Our target is a SnoaL-like domain-containing protein from Erythrobacteraceae, possibly just one domain of the full protein. The site takes in a helix and the loop after it, the face of several strands, and other loops nearby. The binder is a nanobody, numbered straight along its chain rather than by an antibody scheme. Every structure and outcome you will meet comes from computation, and none has been measured in the laboratory.

Here is the target: MSTSNDPRDELAIRNLIARMAQTADRGTVDDYAPMLAPDARWIMPTGDPAVGPDAILDGVRARRAAGTAGPGSGTRHMITTTTVDVQGDSANALSYWLYLSTGTDPKILMTGVYTDTFRRDPAGWVFVQRISALE

And here is the starting nanobody: QVQLQESGGGLVQAGGSLRLSCKASGITVSKSHVTWYRQAPGKERELVALIFFLGVTRTVDSVKGRFTISRDNVQNTVYLEMNNLKPEDTAVYYCNALDLRKWKVYWGQGTQVTVSS

At the outset, the nanobody's CDR3 lies against the target's helix around Ala62 to Ala66 and reaches the loop holding Thr46 and Asp48. CDR2 covers the target's Tyr99, Leu109, Met110 and Leu134, while CDR1 and the framework meet the stretch from Ala65 to Thr68. Each step changes the current lead, the best design so far, and is judged against it. Substitutions are always in the binder.

We begin with Phe52Ile/Leu100Ile, which on a quick pass is predicted to hurt binding. In CDR2, Phe52 rests against the target's Thr68, Tyr99, Leu109 and Met110, and isoleucine holds only the latter two. In CDR3, Ile100 keeps the backbone hydrogen bond to the target's Thr46 and adds side-chain contact there. Losing the broad ring is a plausible cause, though the two changes cannot be separated. We keep the starting design.

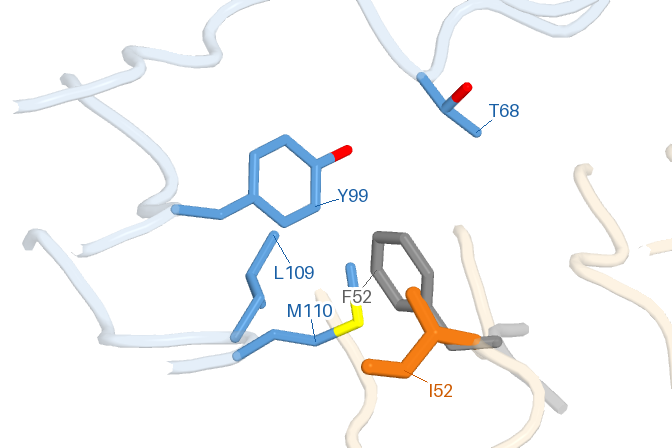
Phe52Ile beside Thr68, Tyr99, Leu109 and Met110, with the old side chain gray, the new one orange and target residues blue, as in all the close-ups. Throughout, dashed lines are the polar contacts of just the one model drawn; some don't hold up in repeat predictions, and the text doesn't count them.

When you put Asn96Leu into CDR3, predicted affinity rises sharply. Asparagine makes a hydrogen bond to the backbone of the target's Ala65, whereas leucine lies against both Ala65 and Ala66. The binder's Tyr37 also gives up its bond to the target's Gly67. Alanines offer small nonpolar surfaces, and covering them is apparently worth more than those bonds. This becomes the current lead.

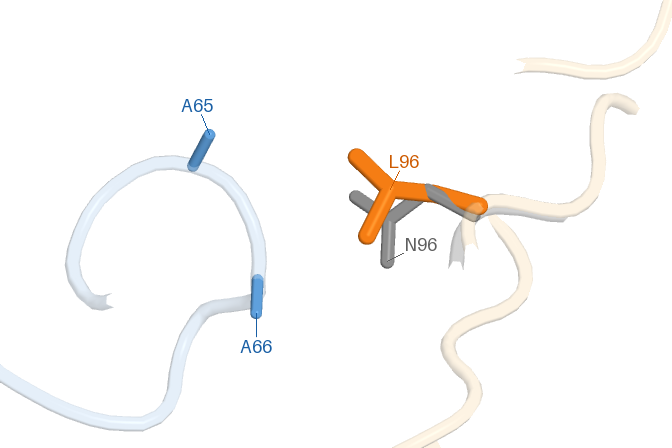
Asn96Leu with the target's Ala65 and Ala66.

With Leu50Trp/Phe53Trp in place in CDR2, modelled binding is about the same as for the current lead. Trp50 keeps leucine's contact with the target's Thr68, reaches Tyr99 and Leu109, and bonds to the Gly67 backbone. Trp53 adds the target's Thr46 to its contact with Leu134. But the binder's Phe52 loses Leu109, and two CDR3 hydrogen bonds to Thr46 disappear. Gains and losses may cancel, and neither tryptophan is kept.

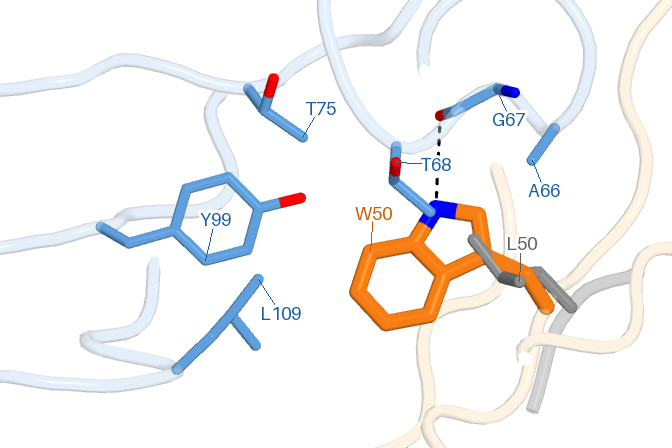
Leu50Trp among the target's Gly67, Thr68, Tyr99 and Leu109.

The computed call for Arg101Glu is a large loss. Arg101, in CDR3, pairs its backbone with that of the target's Asp48, while glutamate loses that hydrogen bond and only grazes Thr46. We might infer that a negative charge is unwelcome so near an aspartate and unsettles the loop. Arginine stays.

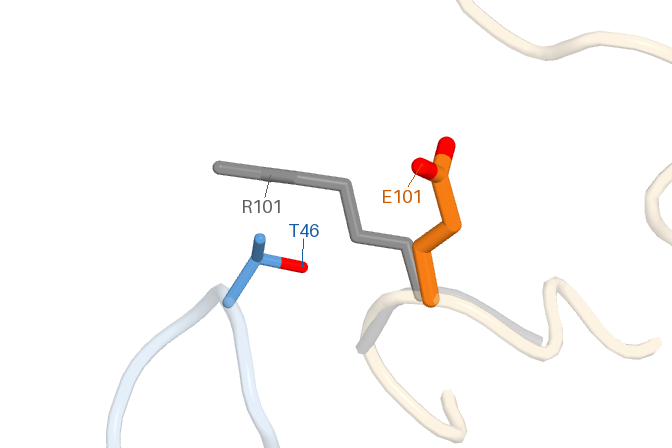
Arg101Glu near the target's Thr46, with the old binder laid onto the new pose.

Swapping in Leu96Asn/Trp103Gln is expected to leave a weaker binder. Position 96 trades its cover of the alanines for the old backbone bond. Trp103, in CDR3, lies against the target's Met44 and Arg63 and bonds to the Thr46 backbone. Glutamine keeps Met44 and hydrogen-bonds to Arg63, but lets go of Thr46. Undoing the leucine could explain the drop by itself, so we learn little about glutamine and keep neither.

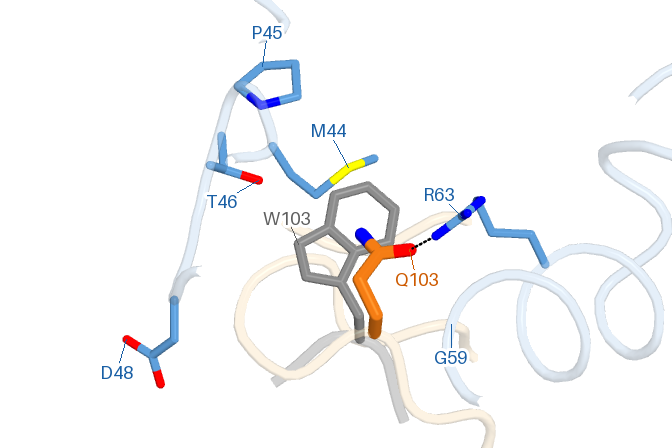
Trp103Gln with the target's Met44, Thr46 and Arg63.

A first look at Leu98Ile/Leu100Val, both in CDR3, predicts that it hurts binding. Leu98 spans the target's Ala62, Arg63 and Ala66, and isoleucine misses Ala62. Val100 exchanges the backbone bond to Thr46 for contact with the target's Met110 and Leu134. The binder's Leu96 also slips off Ala65, and Arg101 loses its bond to Asp48. Branching close to the backbone may reshape this loop unfavorably. The current lead stands.

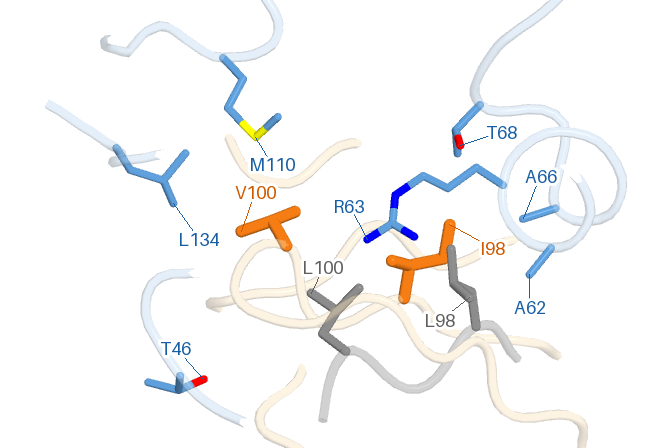
Leu98Ile/Leu100Val with the target's Thr46, Ala62, Arg63, Ala66, Met110 and Leu134.

Put Thr57Arg/Arg58His into CDR2, and predicted affinity rises. Thr57 has no steady partner, and arginine there merely brushes the target's Leu109. His58 preserves the hydrogen bond that Arg58 makes to the target's Ser73 backbone, and also nestles against Gly74, Thr75, Ser101 and Leu109. The binder's Thr35, Leu47 and Leu50 gain contacts too, although Trp103 loses its bond to Thr46. The compact polar ring looks like the main contributor, but the pair is tested together, and both enter the current lead.

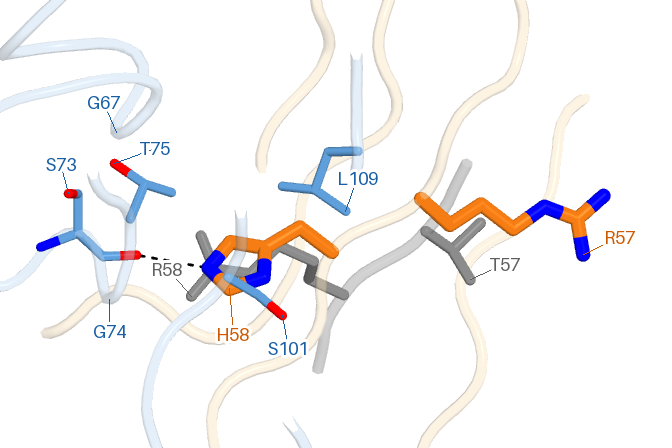
Thr57Arg/Arg58His with the target's Ser73, Gly74, Thr75, Ser101 and Leu109.

With Arg101Pro, computed binding roughly matches the current lead's. Proline has no backbone NH to donate, and the bond to the target's Asp48 gives way to a light touch on Gly47 and Asp48. The binder's Leu100 now leans on Thr46. So that bond seems dispensable, perhaps because proline steadies the loop, and charge becomes the likelier explanation for glutamate. We stay with arginine.

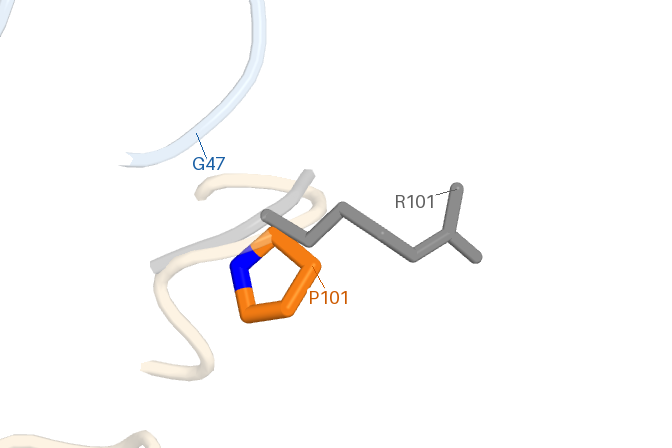
Arg101Pro next to the target's Gly47.

For His58Tyr/Trp103Glu, the predicted verdict is a loss. Of histidine's partners on the target, tyrosine retains only Ser101, and the Ser73 hydrogen bond goes. Glu103 leaves the target's Met44 but touches Gly59 and forms a salt bridge with Arg63. Tyrosine may be too long for the niche at 58, though either substitution could be responsible. The pair is dropped.

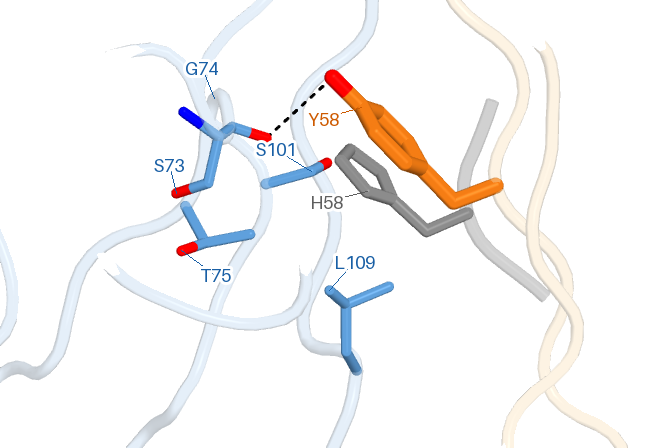
His58Tyr with the target's Ser73, Gly74, Thr75, Ser101 and Leu109.

Swapping in Val56Tyr in CDR2 should, by prediction, weaken the binder. Both side chains rest on the target's Leu109, so the ring finds no new partner. Although Trp103 regains its bond to Thr46, the binder's Leu47, Leu50 and Phe52 lose the target's Ser73, Thr68 and Met110, respectively. The extra bulk may nudge its neighbors out of position, and valine remains.

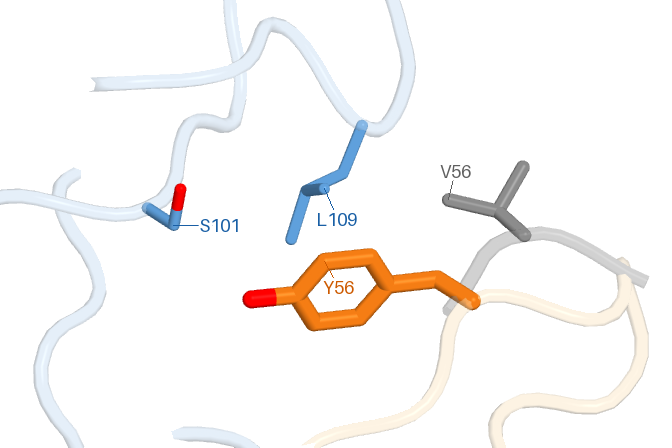
Val56Tyr beside the target's Ser101 and Leu109.

On a quick pass, Leu96Asn/Val105Pro is predicted to hurt binding badly. In the current lead, these two CDR3 residues together cover the target's Ala62, Ala65 and Ala66. The variant cannot be placed on the target with confidence, so we have no new contacts to read. Removing the leucine while proline constrains the backbone could undermine the hold on the helix. Neither is retained.

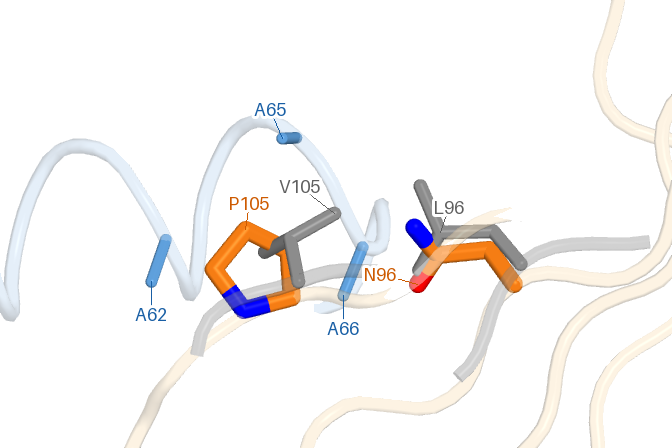
Leu96Asn/Val105Pro with the target's Ala62, Ala65 and Ala66.

When you introduce Arg101Met, modelled affinity falls. Methionine keeps the backbone bond to the target's Asp48, yet over in CDR2, the binder's His58 loses Gly74, Thr75 and Ser101. The local contacts do not explain this, and lost positive charge is not a full answer, since proline is tolerated. Arg101 stays.

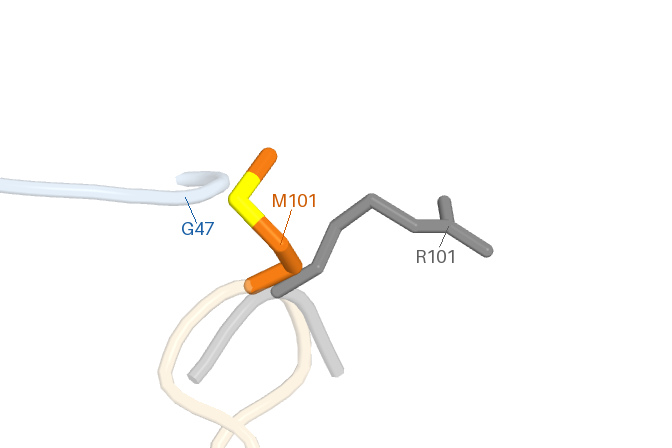
Arg101Met next to the target's Gly47.

With Thr35Glu in CDR1, predicted binding is far weaker than for the current lead. Threonine both touches the target's Ala66 and hydrogen-bonds to its backbone. With glutamate, no reliable arrangement of the complex emerges. A longer, charged side chain probably fits poorly against an alanine and backbone carbonyls, so we keep threonine.

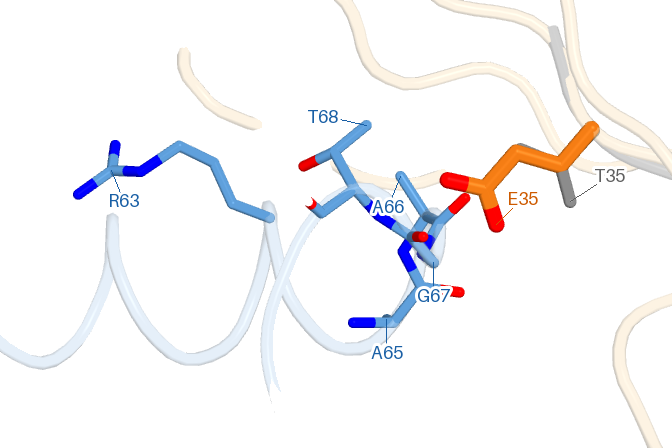
Thr35Glu near the target's Ala65, Ala66 and Gly67, with the variant laid onto the earlier design's pose.

The computed call on Phe52Asn is a loss. Phenylalanine bridges the target's Thr68, Tyr99 and Met110, while asparagine scarcely reaches Met110. This substitution comes alone, so we can assign the effect to position 52, where a small polar group presumably leaves a largely nonpolar patch uncovered. Phe52 is retained.

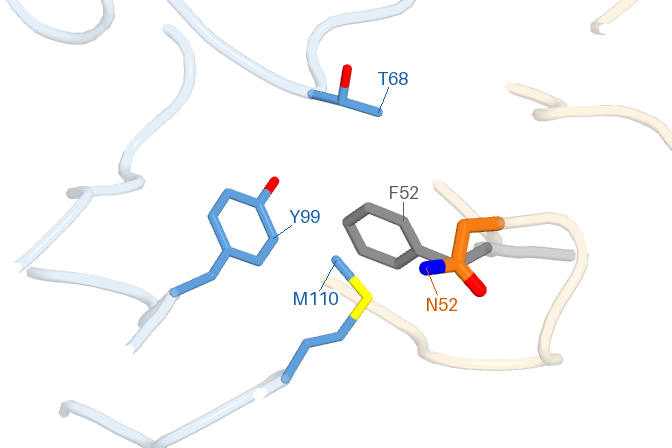
Phe52Asn with the target's Thr68, Tyr99 and Met110.

Swapping in His58Arg/Leu96Asn, which restores two starting residues, is expected to give a much weaker binder. Arg58 keeps the target's Ser73 and Leu109 but loses Gly74, Thr75 and Ser101. Asn96 again offers a backbone bond to Ala65 in place of nonpolar cover. Arg57 is still present and evidently cannot make up for both reversals. The current lead is unchanged.

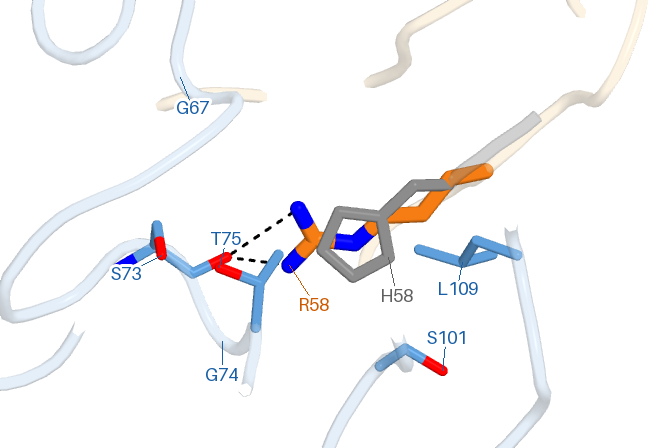
His58Arg with the target's Ser73, Gly74, Thr75, Ser101 and Leu109.

At first pass, Leu50Ile/Val105Tyr is predicted to harm binding severely. Leu50 sits on the target's Gly67 and Thr68, and Val105 on Ala62 and Ala65. The variant's position on the target is too uncertain to give contacts. Tyrosine might crowd the helix, or isoleucine might sit badly against the loop, and we cannot tell which. We keep neither.

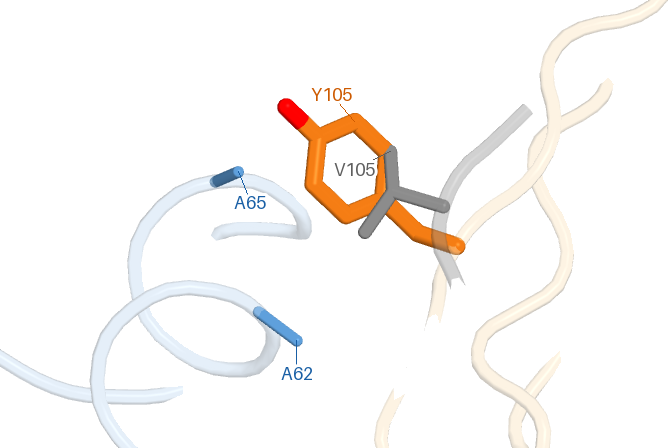
Val105Tyr beside the target's Ala62 and Ala65.

When you put in Leu54Met/Trp103Glu, predicted affinity rises. In CDR2, Leu54 only skims the target's Leu134, whereas flexible methionine settles against Met110. Glu103 replaces tryptophan's contact with the target's Met44 and Arg63 by a salt bridge to Arg63. Neither is tested alone, so the credit belongs to the pair. Still, this hints that Tyr58 was the liability when Glu103 appeared earlier. Both substitutions join the current lead.

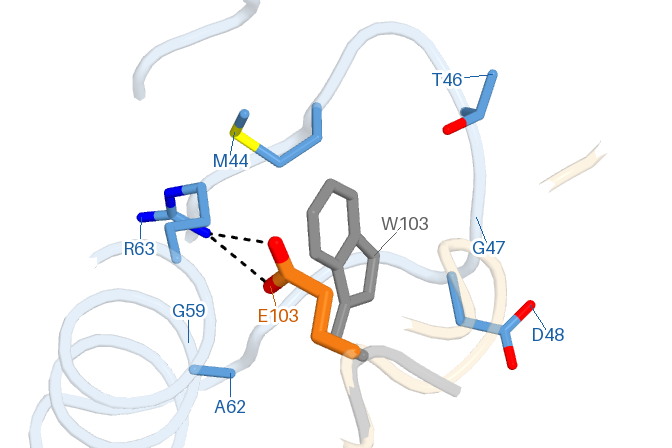
Trp103Glu with the target's Met44 and Arg63.

With Phe52His/Leu100Asp in place, modelled binding is far below the current lead's. His52 keeps the target's Met110 but loses Thr68 and Tyr99, and the binder's Met54 shifts from Met110 to Leu134. Asp100 hydrogen-bonds to Thr46, which leucine only grazes, and Arg101 gains a salt bridge to the target's Asp48. These polar gains apparently fail to offset the lost packing, and another acid near Asp48 may add to the cost. The pair is set aside.

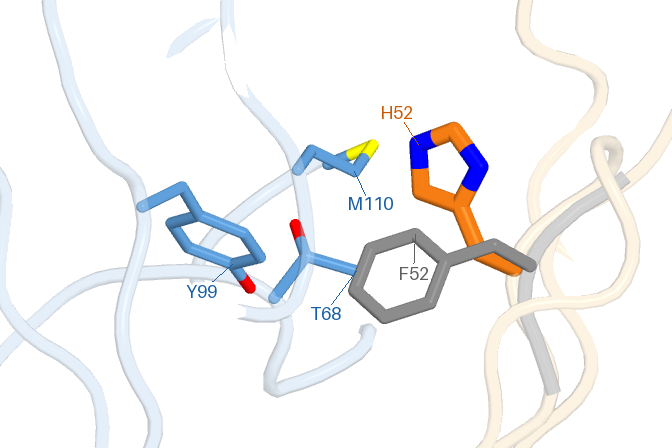
Phe52His with the target's Thr68, Tyr99 and Met110.

The best design overall therefore carries Leu54Met/Thr57Arg/Arg58His/Asn96Leu/Trp103Glu. It is predicted to bind far better than the starting nanobody, with a confidently modelled interface.

Here is its sequence: QVQLQESGGGLVQAGGSLRLSCKASGITVSKSHVTWYRQAPGKERELVALIFFMGVRHTVDSVKGRFTISRDNVQNTVYLEMNNLKPEDTAVYYCLALDLRKEKVYWGQGTQVTVSS

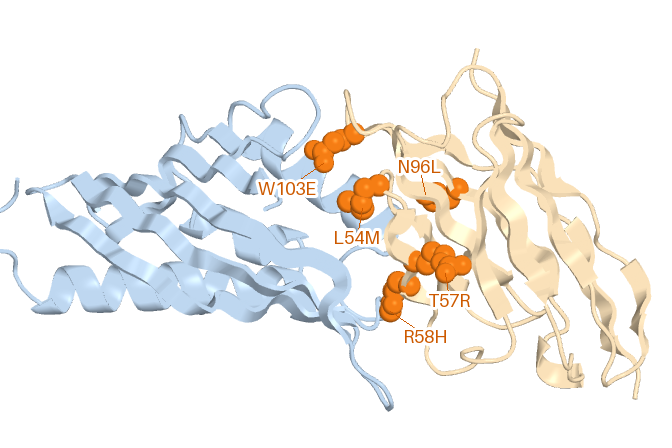
The whole final complex, with the target pale blue, the binder pale orange and the side chains that differ from the start as orange spheres.

So what does this target want? Along its alanine-rich helix, the predictions favor nonpolar side chains of moderate size. The clearest case is leucine at binder position 96, flanked by Leu98 and Val105, with the small Thr35 bonding to the target's backbone. Over the strands, they favor phenylalanine at 52, since every variant replacing it loses Thr68 and Tyr99 and fares worse. They also favor a compact valine at 56 and histidine at 58, which combines a backbone hydrogen bond with close packing and arrives alongside Arg57. Methionine at 54 against the target's Met110 and glutamate at 103 opposite its Arg63 are favored as a pair.

The predictions argue against glutamate at 35 or 101, methionine at 101 and tyrosine at 56. With less certainty, because these come in pairs, they discourage tyrosine at 58, proline or tyrosine at 105, and isoleucine, valine or aspartate at 100. Larger rings at 50 and 53 together bring no expected benefit. Above all, they favor a close fit over the helix and strands, with charge placed where the target offers an opposite one.